Changing a helical minibinder against a C-type lectin domain

We start with a 91-residue minibinder that lays two helices against its target, a C-type lectin domain-containing protein from the fish group Percomorphaceae. All the structures here are computed, and every gain or loss in binding is a prediction, not a measurement.

Target sequence: MYFTSTMYKVLCVVDAGWRNDDCSKRRPFSCFHNGLVLVKENKTWEEAMERCRQQHRDLVSVTSESVLLETLRTSRWAQAARVWTGLRFLAGGWLWVSGETVSYQAWSPGETPQCPAWIRRCGALSLEGRRWESWDCADTLNFVCNIE

Starting binder sequence: MSEEEKEELRKELKEEIKELKEFAKELRQMIRSYISQKKVVLMMAKKADESEKEMVRELYERVIQGLGIVIEILKQVKQFIKFLKEELKKL

Folding the sequences together gives this model.
Amino acid sequence: MYFTSTMYKVLCVVDAGWRNDDCSKRRPFSCFHNGLVLVKENKTWEEAMERCRQQHRDLVSVTSESVLLETLRTSRWAQAARVWTGLRFLAGGWLWVSGETVSYQAWSPGETPQCPAWIRRCGALSLEGRRWESWDCADTLNFVCNIE
Amino acid sequence: MSEEEKEELRKELKEEIKELKEFAKELRQMIRSYISQKKVVLMMAKKADESEKEMVRELYERVIQGLGIVIEILKQVKQFIKFLKEELKKL
Repeated sequence: MYFTSTMYKVLCVVDAGWRNDDCSKRRPFSCFHNGLVLVKENKTWEEAMERCRQQHRDLVSVTSESVLLETLRTSRWAQAARVWTGLRFLAGGWLWVSGETVSYQAWSPGETPQCPAWIRRCGALSLEGRRWESWDCADTLNFVCNIE
Repeated sequence: MSEEEKEELRKELKEEIKELKEFAKELRQMIRSYISQKKVVLMMAKKADESEKEMVRELYERVIQGLGIVIEILKQVKQFIKFLKEELKKL
């Protein structure tokens, strides 16, 4: 009994990134999925940050290629070309609003992240381009939250 | 001063006023961005644990400092535009 529950949790964590996507209604298991959820509501970046913090943790921090791929996979049913991430330009630099360091870089070709336009200071993930874009924070997009 | 010289000066003043107005538009965009940044830092502060509080405080101070600087520059640009418009009227 007890080790089947423990083993199940381990297997679900390893396998979780594709299994449970609320937007698809393809939930073959009640397992924990890889800590990400797509919210299919169109919100400004600030509204999305608040929404994530009300029911989850933060907008997603895309800190590795592995997390990038899981975010894209989570977002496959998004009804937009882009989804919000937790990437934000504050006080002269890009950061994750979760507090995590921005060391992994996945900017789209042609982006100039050191000098984003003043109205494009939020980070979105382009679903077709599979890379980050600086984007207008007032645009309303679907978004991805980390789950606690 | 000749009428030709006055007309050349009028053209120069008008062009400078136009350029200053465009700069003022950019400064207003910067102010809106700093105000938005301030809101986000305050939201981060609500969640910050003890290890994050110093980082958040430093972010807030830098945002407020940047906002104050741009507001002061905009005030000076607007005063200079007003001055140039008054000089233009004299011509």

The binder's helix 1 makes most of the contact. Its M30, S33 and Y34 gather around W118, in a target loop. Further along, the binder's S36, Q37 and V40 meet the target where a helix carrying W45 and E46 lies near a strand carrying R88 and L90, and the binder's M43 and K47 follow that target helix toward R53. From helix 2, the binder's L59 touches target L95, while its R62 and V63 rest on target A91.

Each trial changes the binder and is compared with the parent sequence, meaning the best design up to that point.

1. We begin with Q37H and M44Q, both in helix 1, and the pair scores far below the parent sequence. In the parent, Q37 lies against target L90 and hydrogen-bonds to the backbone of target A91, while M44 only grazes a mostly nonpolar patch including target M49, L95 and V97. The variant cannot be placed reliably. Histidine may miss the backbone bond, or glutamine may be too polar for the patch; this trial cannot separate them.

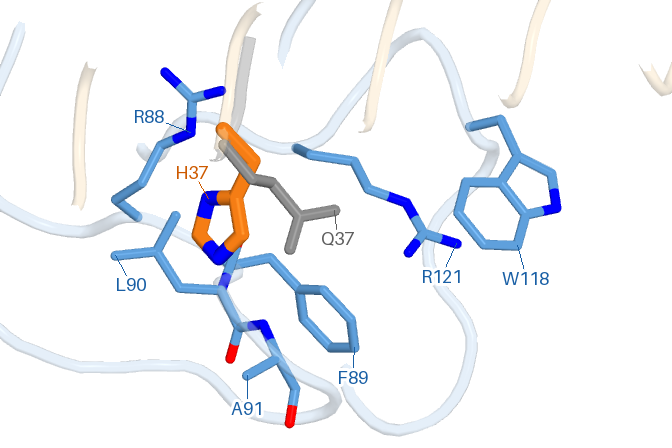
Q37H, laid onto the parent's pose near target L90 and A91, with the old side chain in gray, the new one in orange and target residues in blue. In every panel, a dashed line is a polar contact in that particular model; a bond that most other predictions lack is treated as absent in the text.

2. Q37R, on its own, is predicted to bind much worse. Again no dependable pose emerges, so changing this position is enough to upset the model. Glutamine's neutral amide probably has the right reach for the backbone of target A91, whereas arginine is longer and brings positive charge near target R88 and R121.

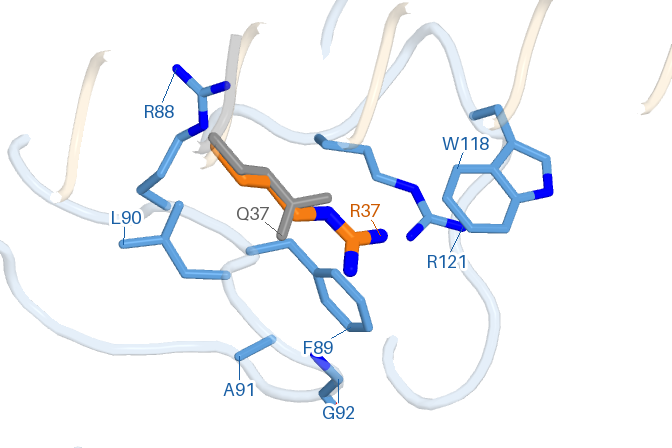
Q37R, laid onto the parent's pose, with target R88, L90, A91 and R121.

3. Next comes S36Y in helix 1, and predicted affinity decreases sharply. The parent's serine hydrogen-bonds to target E46 and R88, which suits a hydroxyl that can both donate and accept. Tyrosine also has a hydroxyl, but at the far end of a large ring. The variant's position on the target is uncertain, and crowding is a plausible cause.

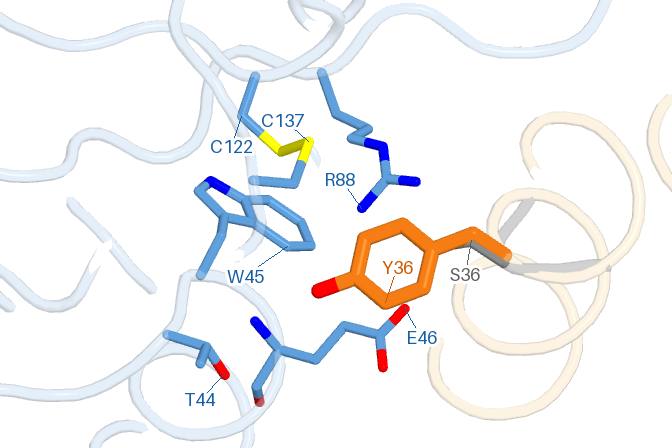
S36Y, laid onto the parent's pose, with target W45, E46 and R88.

4. S36I is computed to be strongly unfavorable, and it too leaves the binder without a clear placement. Isoleucine is smaller than tyrosine, but its side chain cannot hydrogen-bond to target E46 or R88. Taken together, the two substitutions suggest that this spot calls for something both small and polar.

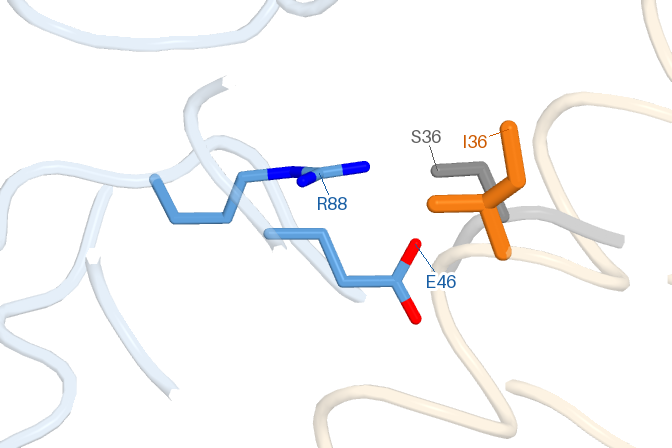
S36I beside target E46 and R88.

5. K47W, toward the end of helix 1, scores about level with the parent sequence, which we keep. The lysine has mixed surroundings: it packs against target R53 and D58 and forms a salt bridge with D58, yet sits near the like charges of target R53 and R57. Tryptophan retains only the packing on R53. Elsewhere, the binder's V40 gains contact with target M49, and its M43 loses a backbone hydrogen bond to target R53. The gains and losses may simply cancel.

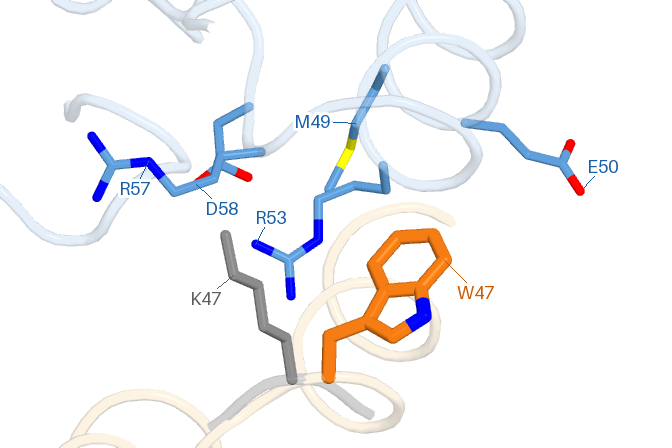
K47W with target R53, R57 and D58.

6. M43K, in helix 1, is predicted to destabilize the complex. The methionine packs against target M49 and E50, and its backbone hydrogen-bonds to target R53. Lysine keeps the packing and adds salt bridges to target E46 and E50, but the backbone bond disappears. Exposed salt bridges often earn little, because water already serves those charges well, and here they apparently fail to make up for losing methionine.

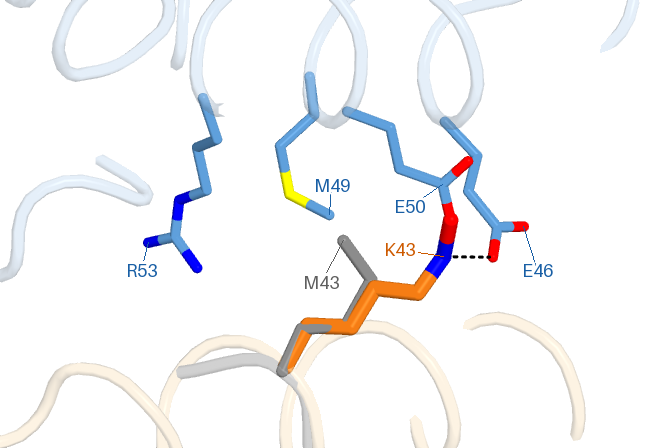
M43K with target E46, M49, E50 and R53, the parent binder laid onto the new pose.

7. With V40A in helix 1 and L59Y in helix 2, the design scores far below the parent sequence. V40 normally nestles among target W45, E46 and L90, and L59 leans on target L95. The variant has no trustworthy pose. Alanine could leave a gap and tyrosine could crowd the target strand, but either or both may be responsible.

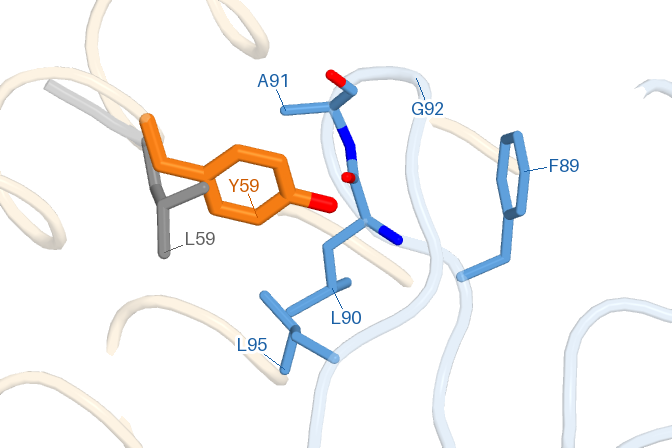
L59Y, laid onto the parent's pose, with target L90, A91 and L95.

8. S36Q together with L59P brings a large decrease in predicted affinity, and the binding arrangement becomes uncertain. Glutamine is polar, though perhaps too long to take over serine's bonds to target E46 and R88. Proline removes the leucine that touches target L95 and also tends to break helices, so we cannot pin the result on position 36.

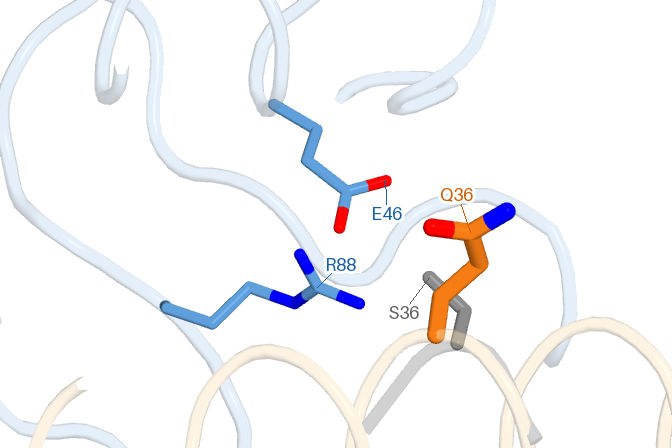
S36Q beside target E46 and R88.

9. K39R in helix 1 and E52Q in helix 2 are predicted to bind better, and this becomes the parent sequence. Both original residues are at the fringe, K39 hardly reaching target E46 and E52 only brushing target S98 and G99. Now R39 forms a salt bridge with E46, and Q52 hydrogen-bonds to the backbone of S98. Arginine's broad charged group suits a carboxylate, and glutamine, unlike glutamate, can donate a hydrogen bond. The binder's V40 also picks up target R88, and its M44 settles on target V97. The credit belongs to the pair.

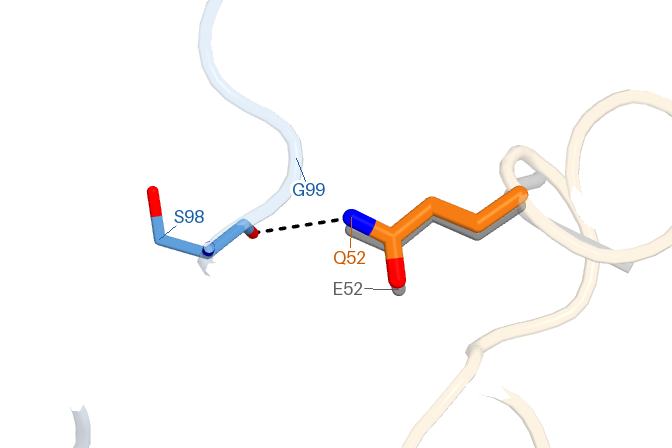
E52Q beside target S98 and G99.

10. V40F, made on this new parent, is computed to be highly unfavorable. The valine is surrounded by target W45, E46, R88 and L90, and with phenylalanine in its place the model finds no convincing fit. Both side chains are hydrophobic, so the likely trouble is size and shape: a ring here may hold helix 1 away from the target.

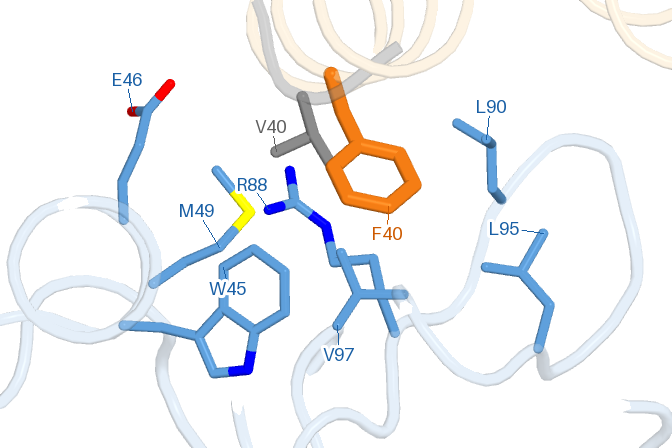
V40F among target W45, E46, M49, R88 and L90.

11. V40M with M43N is predicted to bind far worse, with no well-defined pose. Methionine at 40 is flexible, but longer than the valine that fits against target W45 and L90. Asparagine at 43 puts a short polar group where methionine lies on target M49. Each change disturbs a position that has already proved sensitive, and either could account for the loss.

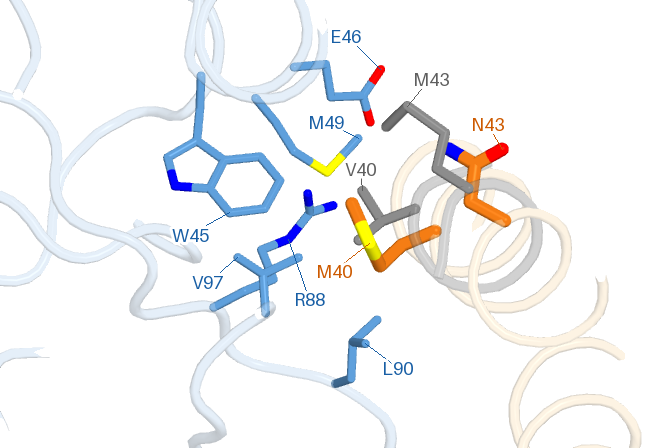
V40M and M43N, with target W45, E46, M49 and L90.

12. Q37H returns, this time with M43R, and the design scores well below the parent sequence, another large drop. The binder again cannot be located with confidence. It gives up the glutamine that bonds to the backbone of target A91, and puts a positive charge in place of the methionine near target M49 and R53. This fits the earlier results at both positions, although histidine is never tested alone.

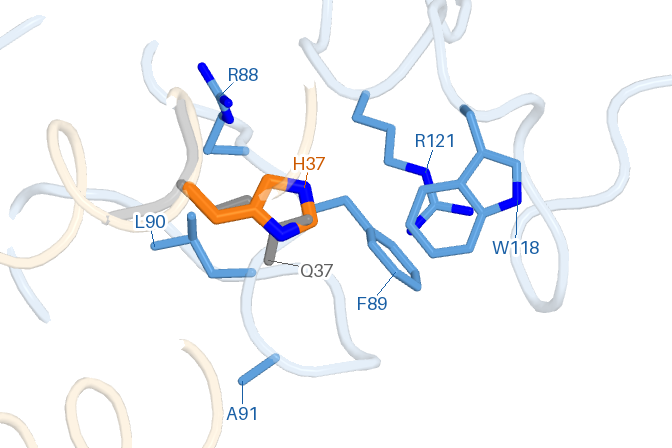
Q37H, laid onto the parent's pose, with target R88, L90, A91 and W118.

13. L13I and S33D, both in helix 1, increase predicted affinity, and we carry both forward. Position 13 has no lasting contact with the target before or after. At 33, serine simply touches target W118; aspartate keeps that contact, packs against target R121 and forms a salt bridge with target R88. The binder's V40 trades target R88 for M49, and its L59 gains target L90. An acid beside these arginines is the natural explanation, but an indirect effect of L13I remains possible.

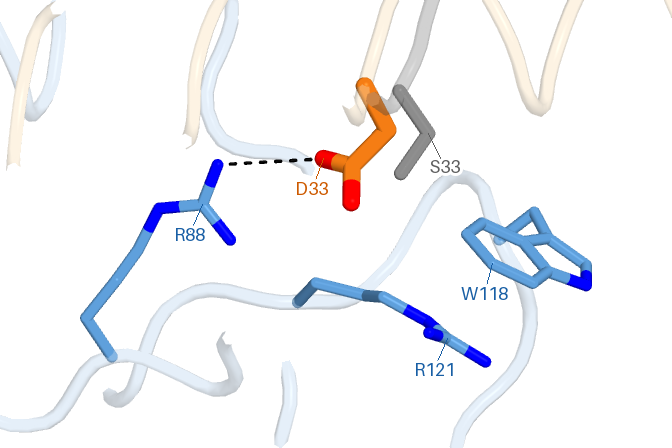
S33D with target R88, W118 and R121.

14. M30F with M43D, both in helix 1, is predicted to destabilize the complex substantially. F30 packs on target W118, as the methionine does. D43 still touches target M49, and a salt bridge to target R53 replaces the backbone hydrogen bond. The binder's V63 gains target L90, but its D33 and Y34 lose target W118, and its Q29 loses target I119. The grip on that loop seems to loosen, though we cannot say which change causes it.

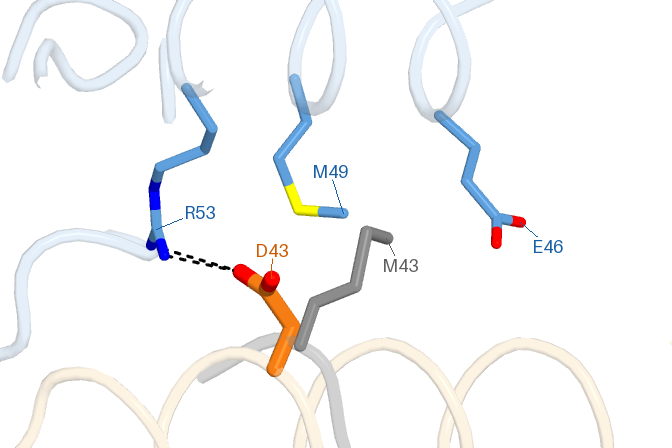
M43D with target E46, M49 and R53.

15. K47L is computed to be very unfavorable. In the current parent, the lysine just packs against target R53, and leucine does the same. The binder's M43 gains target E50, while its V41 and L59 both lose target L90. That lost packing may matter, but the contacts do not really explain so large a drop, especially when tryptophan is tolerated here in an earlier parent.

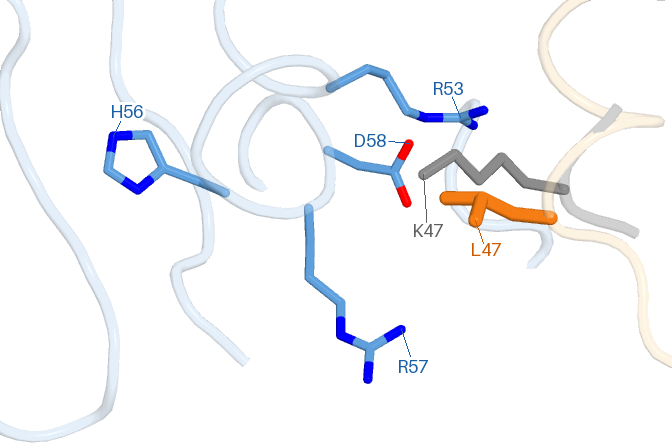
K47L with target R53, H56, R57 and D58.

16. For V40S with L59Y, predicted affinity decreases steeply, and no reliable complex is obtained. In the parent, V40 packs against target W45, M49 and L90, and L59 against target L90 and L95. Serine is probably a poor filler for that hydrophobic site. However, both trials that shrink V40 also contain L59Y, so the two effects stay entangled.

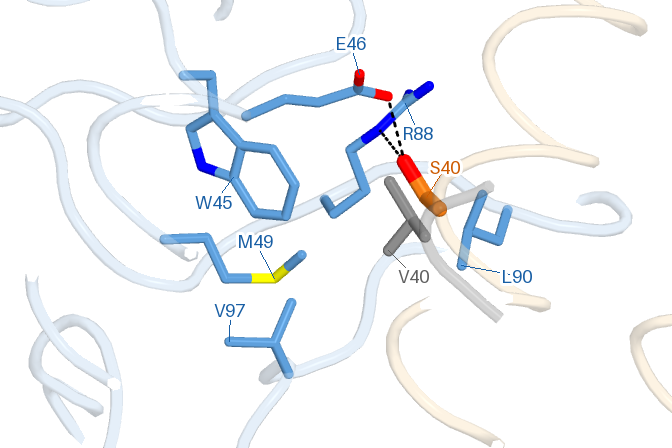
V40S among target W45, M49, L90 and V97.

17. Q29I, in helix 1, scores above the parent sequence and is kept. Glutamine touches only target I119, whereas isoleucine packs against both I119 and W118. Since this is a single change, the gain is its own. The branched hydrocarbon probably covers these nonpolar loop residues better than a polar amide can.

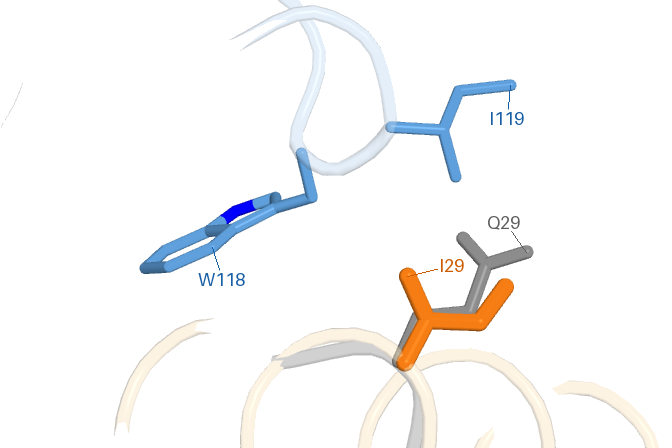
Q29I beside target W118 and I119.

The design from trial 17 is the best overall. It carries L13I, Q29I, S33D, K39R and E52Q, has a confidently modelled interface, and is predicted to bind far better than the starting design.

Final binder sequence: MSEEEKEELRKEIKEEIKELKEFAKELRIMIRDYISQKRVVLMMAKKADESQKEMVRELYERVIQGLGIVIEILKQVKQFIKFLKEELKKL

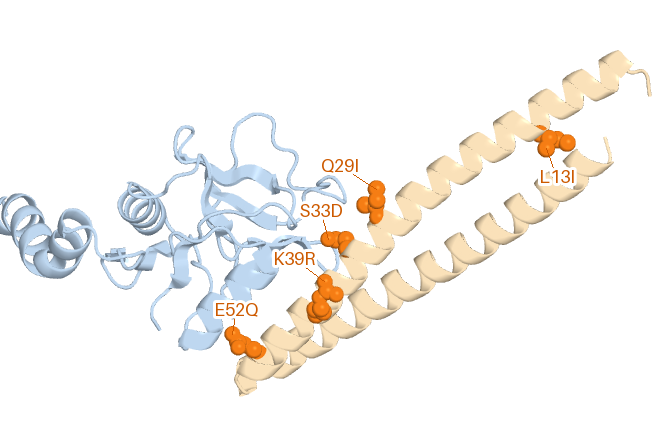
The final complex, with the target in pale blue, the binder in pale orange and the side chains that differ from the start as orange spheres.

So what does this target want from a binder? The predictions favor keeping the middle of helix 1 as it is: a small hydroxyl at binder position 36 for target E46 and R88, glutamine at 37 for the backbone of target A91, a compact valine at 40 against target W45, M49 and L90, and methionine at 43 on target M49. They also favor retaining the binder's L59 on target L95, though it is only ever changed alongside another residue.

Around that center, the predictions favor hydrophobic cover for target W118 and I119, from isoleucine at binder position 29 alongside M30 and Y34. With less certainty, since these arrive in paired changes, they favor aspartate at 33 for target R88, arginine at 39 for target E46, and glutamine at 52 for the backbone of target S98.

They disfavor bulk at binder positions 36 and 40, arginine at 37, leucine at 47, and trading the methionine at 43 for a charge, even one that makes a salt bridge. In these models, new contacts pay off when they extend the interface and leave its center intact.